Substitutions in a minibinder against RfaH

A phenylalanine in a loop, with a tyrosine on the neighbouring strand, marks this binding site on the transcription antitermination protein RfaH from Rhodobacterales. The binder was a helical miniprotein of 69 residues. All structures and binding effects described here were computed, and none was measured in a laboratory.

Target sequence: MERRWYVAQLKPNGLQLARRNLERQGLEVFCPLQRVERRRGHRVSSVLVPFFPGYFFVALAPAGGEMRAASHTRGVARLVALGPEGPKPVPAALIAALRASCSPDGILQPPGLETYEVGEAVRVTAGPLAGHVSRIVALAPEDRIWMLLDLMGRETRVAVKRSDVKRL

Starting binder: MKKKDFEEFKEFFKEFMIHVKKNPEKRFTKKELEIFETLFNFGINKYYPDNKEDYKYLKELIKKFFKKR

Co-folded model of the target and the binder:
């Protein structure tokens, strides 16, 4: 029976408890993180919190009782349902792509979540073409975009990585 | 990305839209909507469809759907 990924809601401050209890049940947990600064009185510190505040992903078999067990686990408030049929799996490829966009510490790295549109103005931020500004003329496979740049007096179509551009 | 993964993504988004249209504000918190918006935007940027019109349609549909929220 193949496990699928589901969205789960945390109880307040429940991440460590939920992760520990779900992992003790043999379930895989994925909670992409972000770094935020927290002020407590006159102290400033850097802490890691869920990238999606109050939510995380858990891999469950849809049959065999794992879904019910996960939803009643301490630290877990509920599994997010998409309708009367209950929770729906998140496509595994999306979870894998999110996980691949995380640092070894589990911090989700922009711009892996940034969306771009054809016609949108961007600046190249890295590589030999850095500093150039143009509009996206097409989207390309493998997280690339096509741009038209004026190179040596010629309009040239070039493919750049999405991570190497930023929206104006 | 395999064609099978893109079809699974499309089905996931369609089911989400149908559910939210029926009961948009009673079923999801604002944070849950933000999670799904992020997932769909991430997915559409990772999945470059063989059919360019499918990609444009889905991207516009995602944009329209979440602009209202």
């Amino acid at each position: 029976m193949e496990r699928r990924w589901y969205v789960a809601q945390l109880k307040p401050n429940g991440l460590q408890l939920a992760r520990r209890n779900l992992e003790r049940q043999g379930l895989e947990v994925f909670c992409p993180l972000q770094r935020v600064e927290r002020r407590r009185g006159h102290r400033v510190s850097s802490v890691l919190v869920p990238f999606f505040p109050g939510y995380f992903f858990v891999a469950l078999a849809p049959a065999g009782g794992e879904m019910r067990a996960a939803s009643h686990t301490r630290g877990v408030a509920r599994l997010v349902a998409l309708g009367p049929e209950g929770p729906k799996p998140v496509p595994a490829a999306l979870i894998a792509a999110l996980r691949a966009s995380c640092s070894p510490d589990g911090i989700l790295q922009p711009p892996g979540l940034e969306t771009y549109e054809v016609g949108e103005a961007v600046r190249v931020t890295a590589g030999p073409l850095a500093g150039h500004v143009s509009r996206i003329v097409a989207l390309a496979p493998e997280d690339r975009i096509w741009m038209l740049l004026d190179l040596m007096g010629r309009e040239t179509r070039v493919a750049v990585k999405r991570s190497d551009v930023k929206r104006l | 990305m395999k064609k099978k993964d893109f079809e699974e993504f499309k089905e996931f988004f369609k089911e989400f839209m149908i559910h939210v249209k029926k009961n948009p504000e009673k079923r999801f918190t604002k944070k849950e909507l933000e999670i799904f918006e992020t997932l769909f935007n991430f997915g559409i940027n990772k999945y470059y469809p063989d059919n360019k019109e499918d990609y444009k349609y889905l991207k516009e549909l995602i944009k329209k759907f979440f602009k209202k929220r």

In the starting model, the binder's first helix lay along target Leu82 and the stretch from Lys88 to Leu94. Its second helix covered the target's Phe52, Tyr55 and Phe57 and reached toward Ala97 and Leu98. Each round below made one or more substitutions in the running best, initially this starting design, and was judged against it.

Round 1 tried Asn45Leu in the second helix, and predicted binding hardly changed. The asparagine had rested against target Arg162, whereas the leucine only grazed target Pro111 and Thr115. It apparently found little surface to bury, and it was not kept.

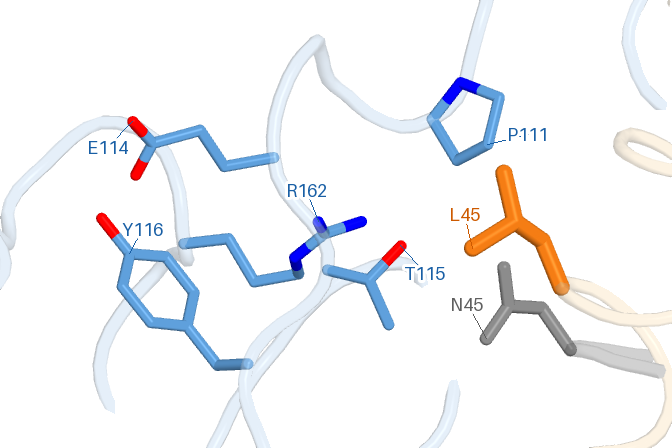
Asn45Leu near target Pro111, Thr115 and Arg162, with the old side chain gray, the new one orange and target residues blue. Dashes in these pictures mark polar contacts in a single prediction; the description keeps to bonds found in a majority of the models.

Round 2 combined Lys31His, Leu39Glu and Asn41Ser, and the predicted effect was strongly negative. The variant could not be placed reliably on the target. Binder Leu39 had touched target Phe57, while Lys31 had only brushed the target and Asn41 had no consistent partner. Burying a carboxylate among hydrocarbons is costly, which makes Glu39 the likeliest cause, although it was not tested alone.

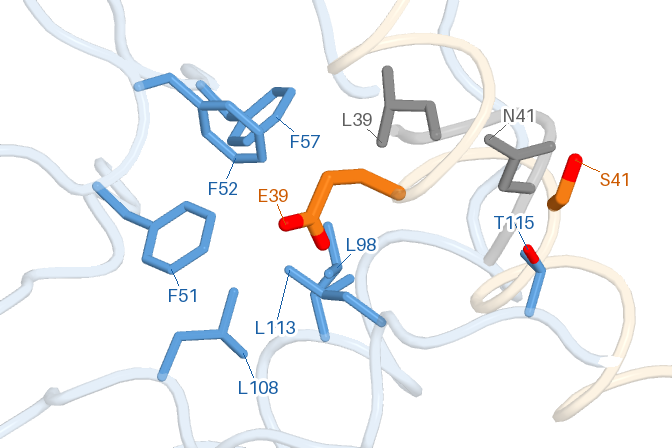
Leu39Glu and Asn41Ser laid onto the earlier pose, with target Phe52, Phe57 and Leu98.

In round 3, Glu15Arg in the first helix left predicted binding about where it was. The glutamate had formed a salt bridge with target Lys88, and the arginine lay against that lysine despite their like charges. The bridge evidently contributed little, as is common for ion pairs exposed to water. Glu15 stayed.

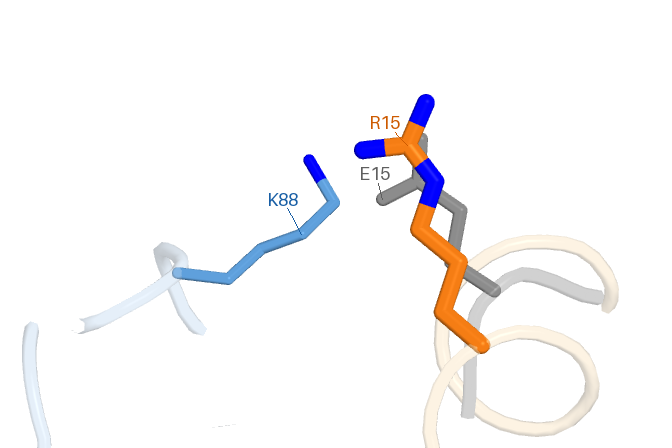
Glu15Arg beside target Lys88.

With His19Gln, in round 4, the binder was predicted to bind more tightly. Histidine had hydrogen bonded to the backbone of target Leu82 and Gly83, and glutamine stayed against both without those bonds. Elsewhere, binder Arg27 reached target Gly83 and binder Lys46 left target Ala97. A flexible side chain may suit this loop, but the contacts do not clearly explain the gain. This became the running best.

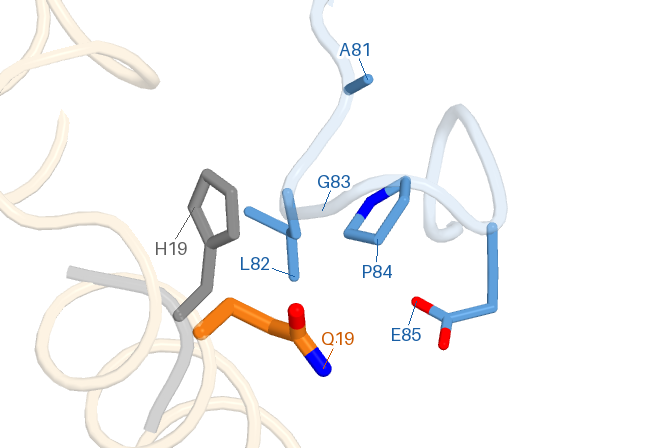
His19Gln at the target loop containing Leu82, Gly83 and Pro84.

Round 5 paired Asp5Gln with Leu39Tyr and was predicted to bind much more weakly. No dependable placement emerged. In the running best, binder Asp5 touched target Ala93 and binder Leu39 touched target Leu94. Tyrosine's ring and hydroxyl may have been too much for the space around the leucine, though the pair cannot be separated.

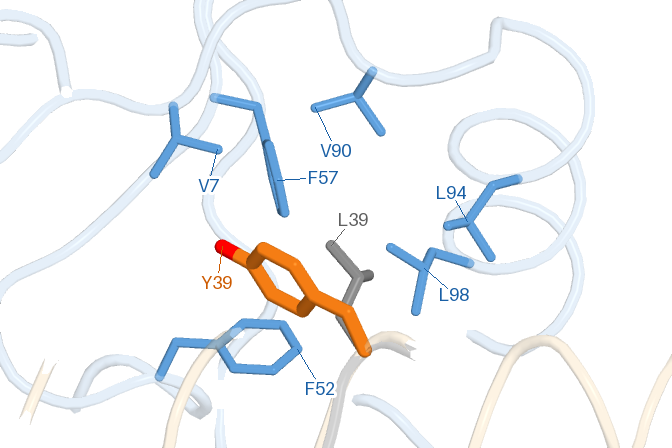
Leu39Tyr laid onto the earlier pose, among target Phe57, Val90, Leu94 and Leu98.

Lys56Glu, in round 6, made no real difference to the prediction. This position in the third helix had no lasting contact with the target under either charge. A few contacts shifted elsewhere, and the lysine was retained.

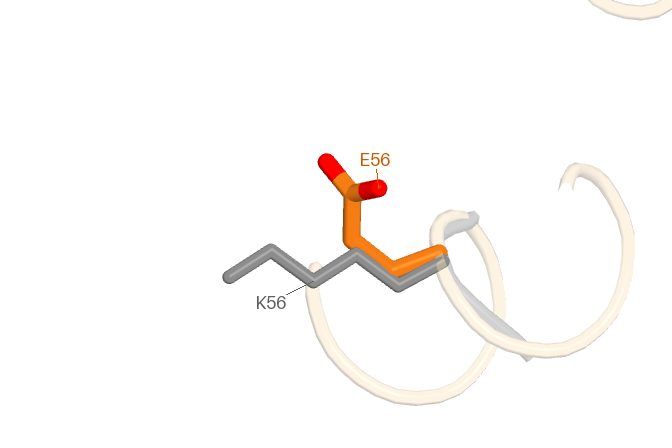
Lys56Glu, with no target residue close enough to be drawn.

Round 7 introduced Lys31Leu, Leu39Glu and Lys46Leu, with a large negative predicted effect. The model again failed to settle on a binding arrangement. Beforehand, binder Lys31 had touched target Pro53, Leu39 had met target Leu94, and Lys46 had hydrogen bonded to target Ser101. Sharing Glu39 with round 2 strengthened the suspicion against it, but both variants also altered position 31.

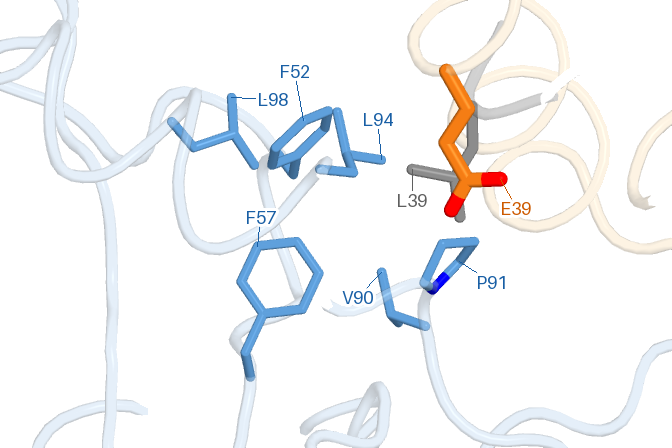
Leu39Glu among target Phe52, Phe57, Leu94 and Leu98.

For Asp5Glu, Phe12Leu and Lys46Glu in round 8, predicted binding was essentially unchanged. Binder Glu5 still met target Ala93, and the smaller Leu12 kept target Lys88 and Pro91 but lost Val90. Binder Glu46 gave up target Ser101 and Pro111 for Ala97. The binder shifted on the target, perhaps accommodating the changes, and none was carried forward.

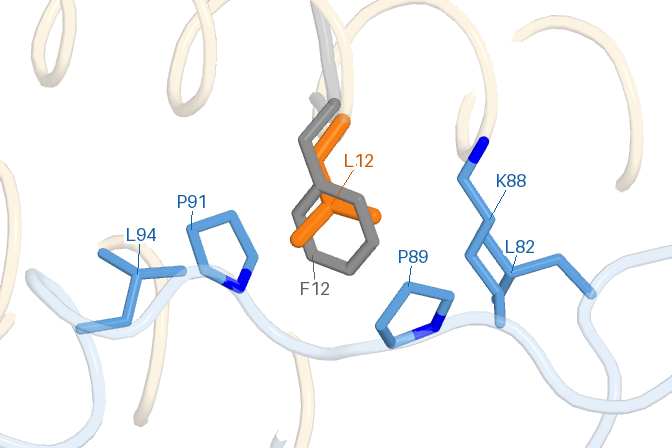
Phe12Leu near target Lys88 and Pro91, with the old binder laid onto the new pose.

Round 9 tested Lys46Leu alone, and the predicted effect was neutral. The leucine lay against target Ala97, giving up the hydrogen bond to target Ser101 and the contact with Pro111. That bond therefore seemed dispensable, and this substitution alone could not account for round 7. Lys46 remained.

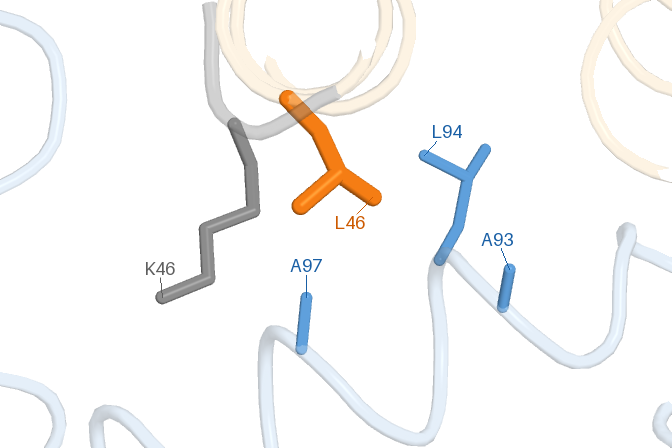
Lys46Leu near target Ala93, Leu94 and Ala97, with the old binder laid onto the new pose.

Round 10 brought Thr38Val and Lys63Arg, and the predicted effect was positive. Valine has threonine's shape with a methyl in place of the hydroxyl, and it extended the contact with target Phe52 to Phe51. Binder Thr29 also gained a hydrogen bond to target Tyr55. Position 63, in the third helix, stayed clear of the target, so a better match to the aromatic rings is the plausible but unproven explanation. Both substitutions entered the running best.

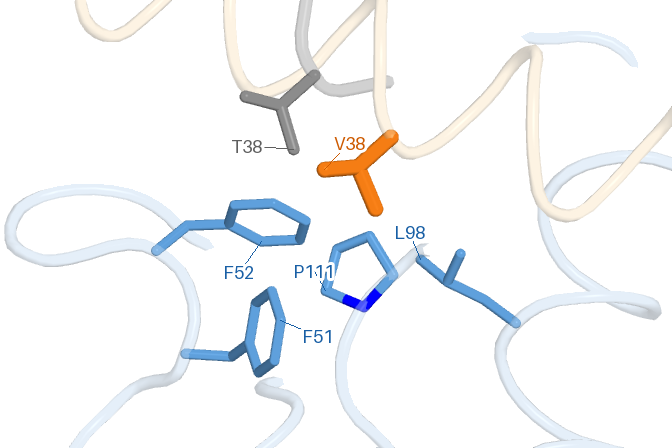
Thr38Val beside target Phe51 and Phe52.

Phe16Leu and Asn45Gln followed in round 11, with predicted binding about level. Binder Leu16 still touched target Leu82, while the longer Gln45 reached target Pro111 and hydrogen bonded to the backbone of Gly112. Contacts with target Val80, Gly83 and Val90 were lost elsewhere, possibly offsetting this, and the pair was set aside.

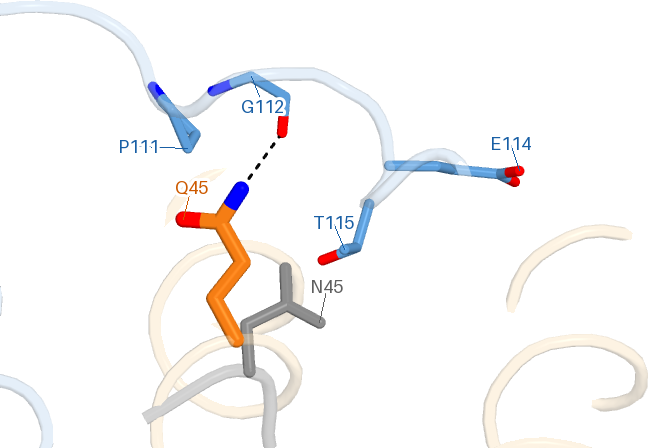
Asn45Gln near target Pro111, Gly112 and Thr115.

Round 12 made the single substitution Glu32Pro, which was predicted to weaken binding greatly. The variant had no trustworthy placement. The glutamate had hydrogen bonded to target Tyr55, rested against it and Val80, and formed a salt bridge with target Arg78. Proline offers neither polar interaction and can distort a helix, so lost chemistry, altered backbone or both could be responsible.

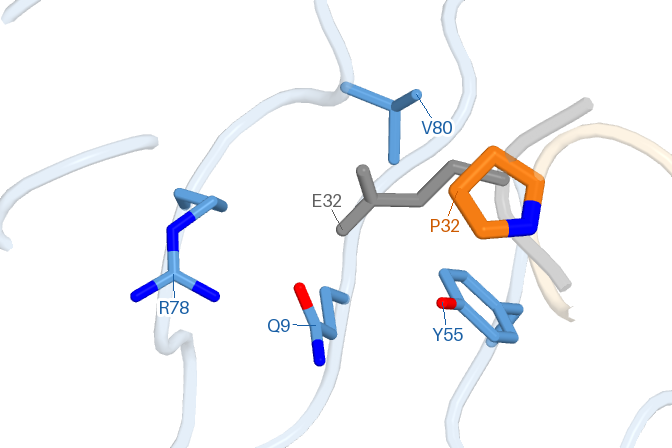
Glu32Pro near target Tyr55, Arg78 and Val80.

In round 13, Lys31Ile, Ile35His and Val38His together had a severely negative predicted effect. The binding arrangement became uncertain. Binder Lys31 had touched target Tyr55, Ile35 had met target Phe52 and Tyr55, and Val38 had met target Phe51 and Phe52. Polar imidazole rings probably fitted this aromatic patch poorly, although no single substitution can be blamed.

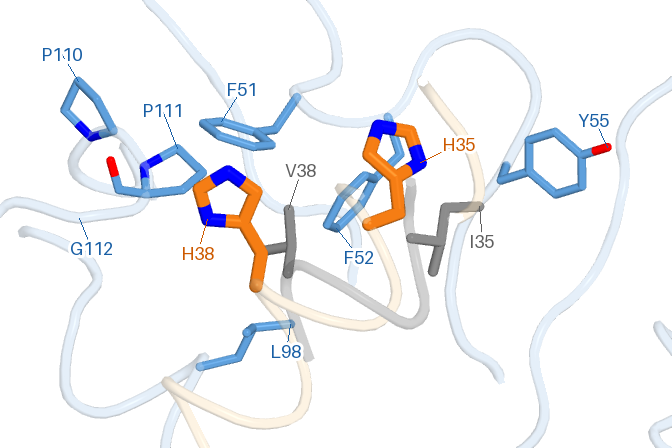
Ile35His and Val38His laid onto the earlier pose, with target Phe51, Phe52 and Tyr55.

Round 14 tried Asn41Thr, and the design was predicted to bind more tightly. Neither residue held a steady contact with the target, so the interface offers no explanation. An effect within the second helix is conceivable. Thr41 joined the running best.

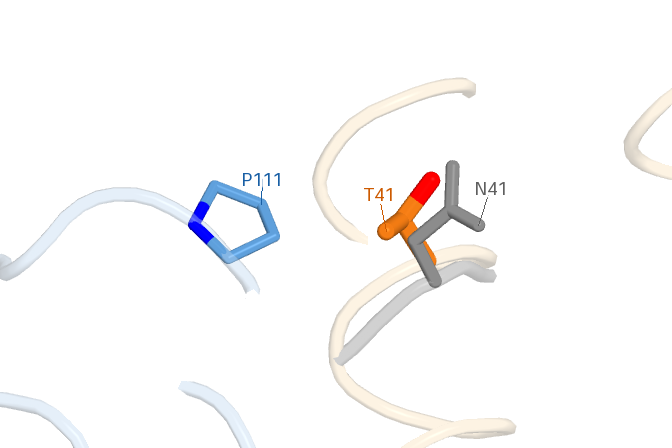
Asn41Thr with target Pro111 nearby.

The round 15 variant, Gln19Trp with Glu32Asn and Leu39Val, was predicted to bind far more weakly. The binder adopted a different orientation, with Trp19 against target Tyr55, Val80 and Leu82. Binder Asn32 moved to target Phe51, without the glutamate's bonds to Tyr55 and Arg78. Binder Val39 met target Ala97, Leu98 and Leu108 in place of Phe57, Val90 and Leu94. These new hydrophobic contacts apparently did not make up for the old arrangement.

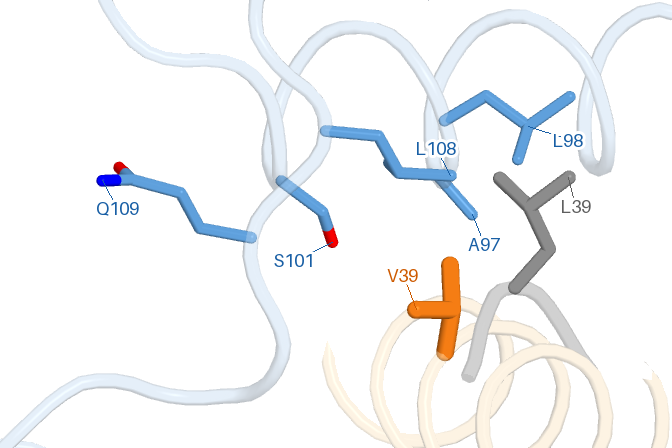
Leu39Val near target Ala97, Leu98 and Leu108, with the old binder laid onto the new pose.

Phe9Ile, in round 16, barely moved the prediction. Both side chains reached from the first helix to target Leu94, suggesting that this contact did not require an aromatic ring. The running best stayed as it was.

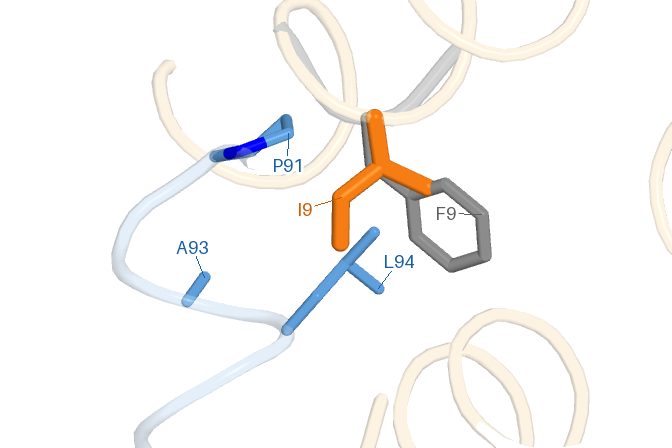
Phe9Ile near target Pro91, Ala93 and Leu94, with the old binder laid onto the new pose.

Round 17 tested Asp5Trp, and the predicted effect was negative. Like the aspartate, the tryptophan touched only target Ala93, while binder Glu8 lost its salt bridge to target Arg4 and its contact with Pro91. The bulky ring may have disturbed this end of the first helix without gaining a partner.

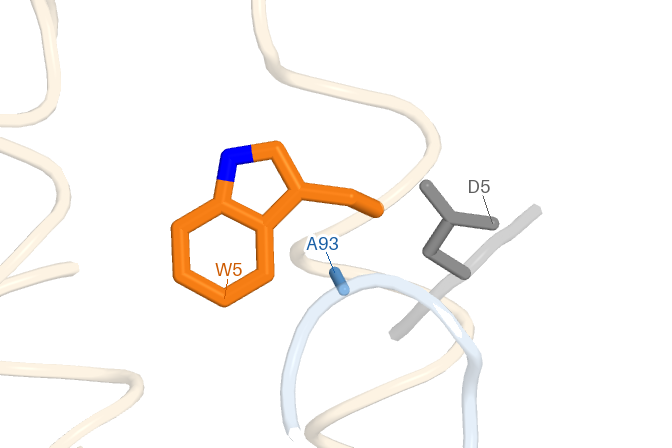
Asp5Trp beside target Ala93.

Round 18 combined Phe9Ile, Lys31Thr and Tyr48Leu, and tighter binding was predicted. Binder Ile9 stayed on target Leu94, Thr31 added target Phe52 to the lysine's contact with Tyr55, and position 48 had no steady partner before or after. Binder Ile35 also reached target Val7, and binder Tyr47 reached target Ala97. Since Phe9Ile had been neutral alone, the gain probably involved one or both of the others, with the compact threonine the most direct candidate. All three were carried forward.

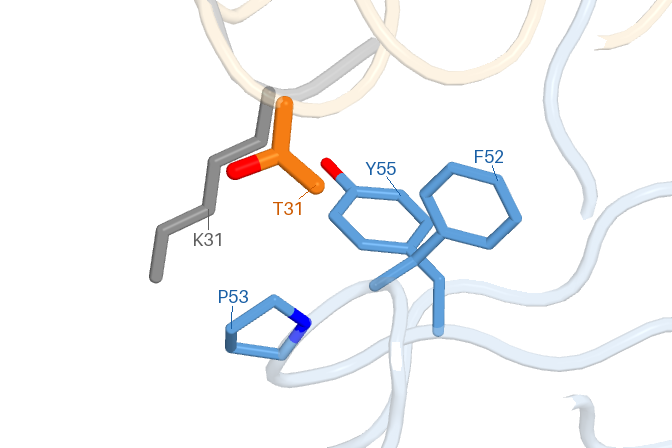
Lys31Thr near target Phe52, Pro53 and Tyr55.

In round 19, Glu34Lys produced no appreciable change in predicted binding. The glutamate had only skimmed target Phe52, and the lysine lay more fully against it. That extra contact brought no evident benefit, so Glu34 was kept.

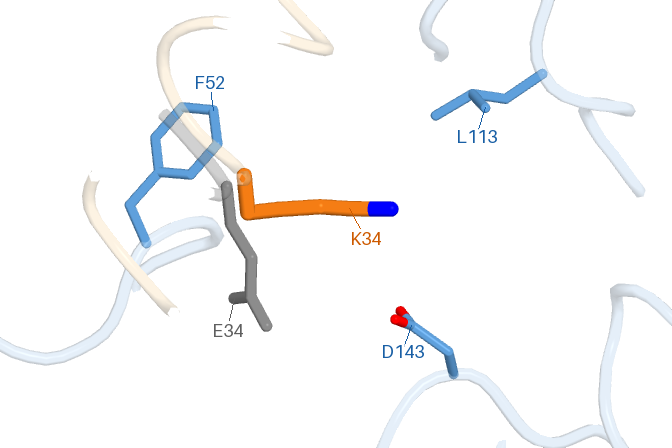
Glu34Lys near target Phe52, Leu113 and Asp143.

The overall best was the round 18 design, carrying Phe9Ile, His19Gln, Lys31Thr, Thr38Val, Asn41Thr, Tyr48Leu and Lys63Arg. It was predicted to bind much more tightly than the starting design, with a confidently modelled interface.

Final binder: MKKKDFEEIKEFFKEFMIQVKKNPEKRFTKTELEIFEVLFTFGINKYLPDNKEDYKYLKELIRKFFKKR

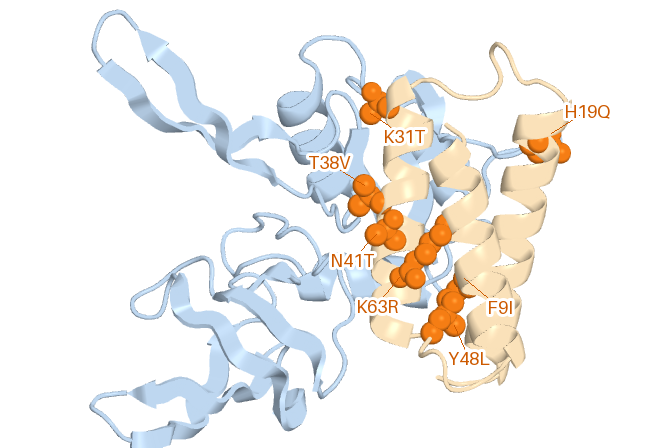
The final complex, with the target pale blue, the binder pale orange and side chains that differ from the start as orange spheres.

The predictions favor a binder whose second helix presents a well-fitted nonpolar face to this target. Binder Ile35 and Val38 covered target Phe52, with Thr31 alongside, Leu39 sat among target Phe57, Val90, Leu94 and Leu98, and Phe42 spanned target Ala97, Leu98, Leu108 and Pro111. Binder Glu32 supplied the polar complement to target Tyr55 and Arg78. On the first helix, the models favor hydrophobic residues at positions 9, 12 and 16, facing target Leu94, Pro91 and Leu82, and glutamine over histidine at 19. They also prefer threonine to asparagine at 41, for reasons the contacts leave open.

The predictions argue against proline at binder position 32 and tryptophan at 5. They also caution against histidines at 35 and 38 and against a charged, larger or smaller residue at 39, though those were tested only in combinations. The substitutions tried at binder positions 15, 34, 45, 46 and 56 offered no predicted gain, even when they added a contact or reversed a charge.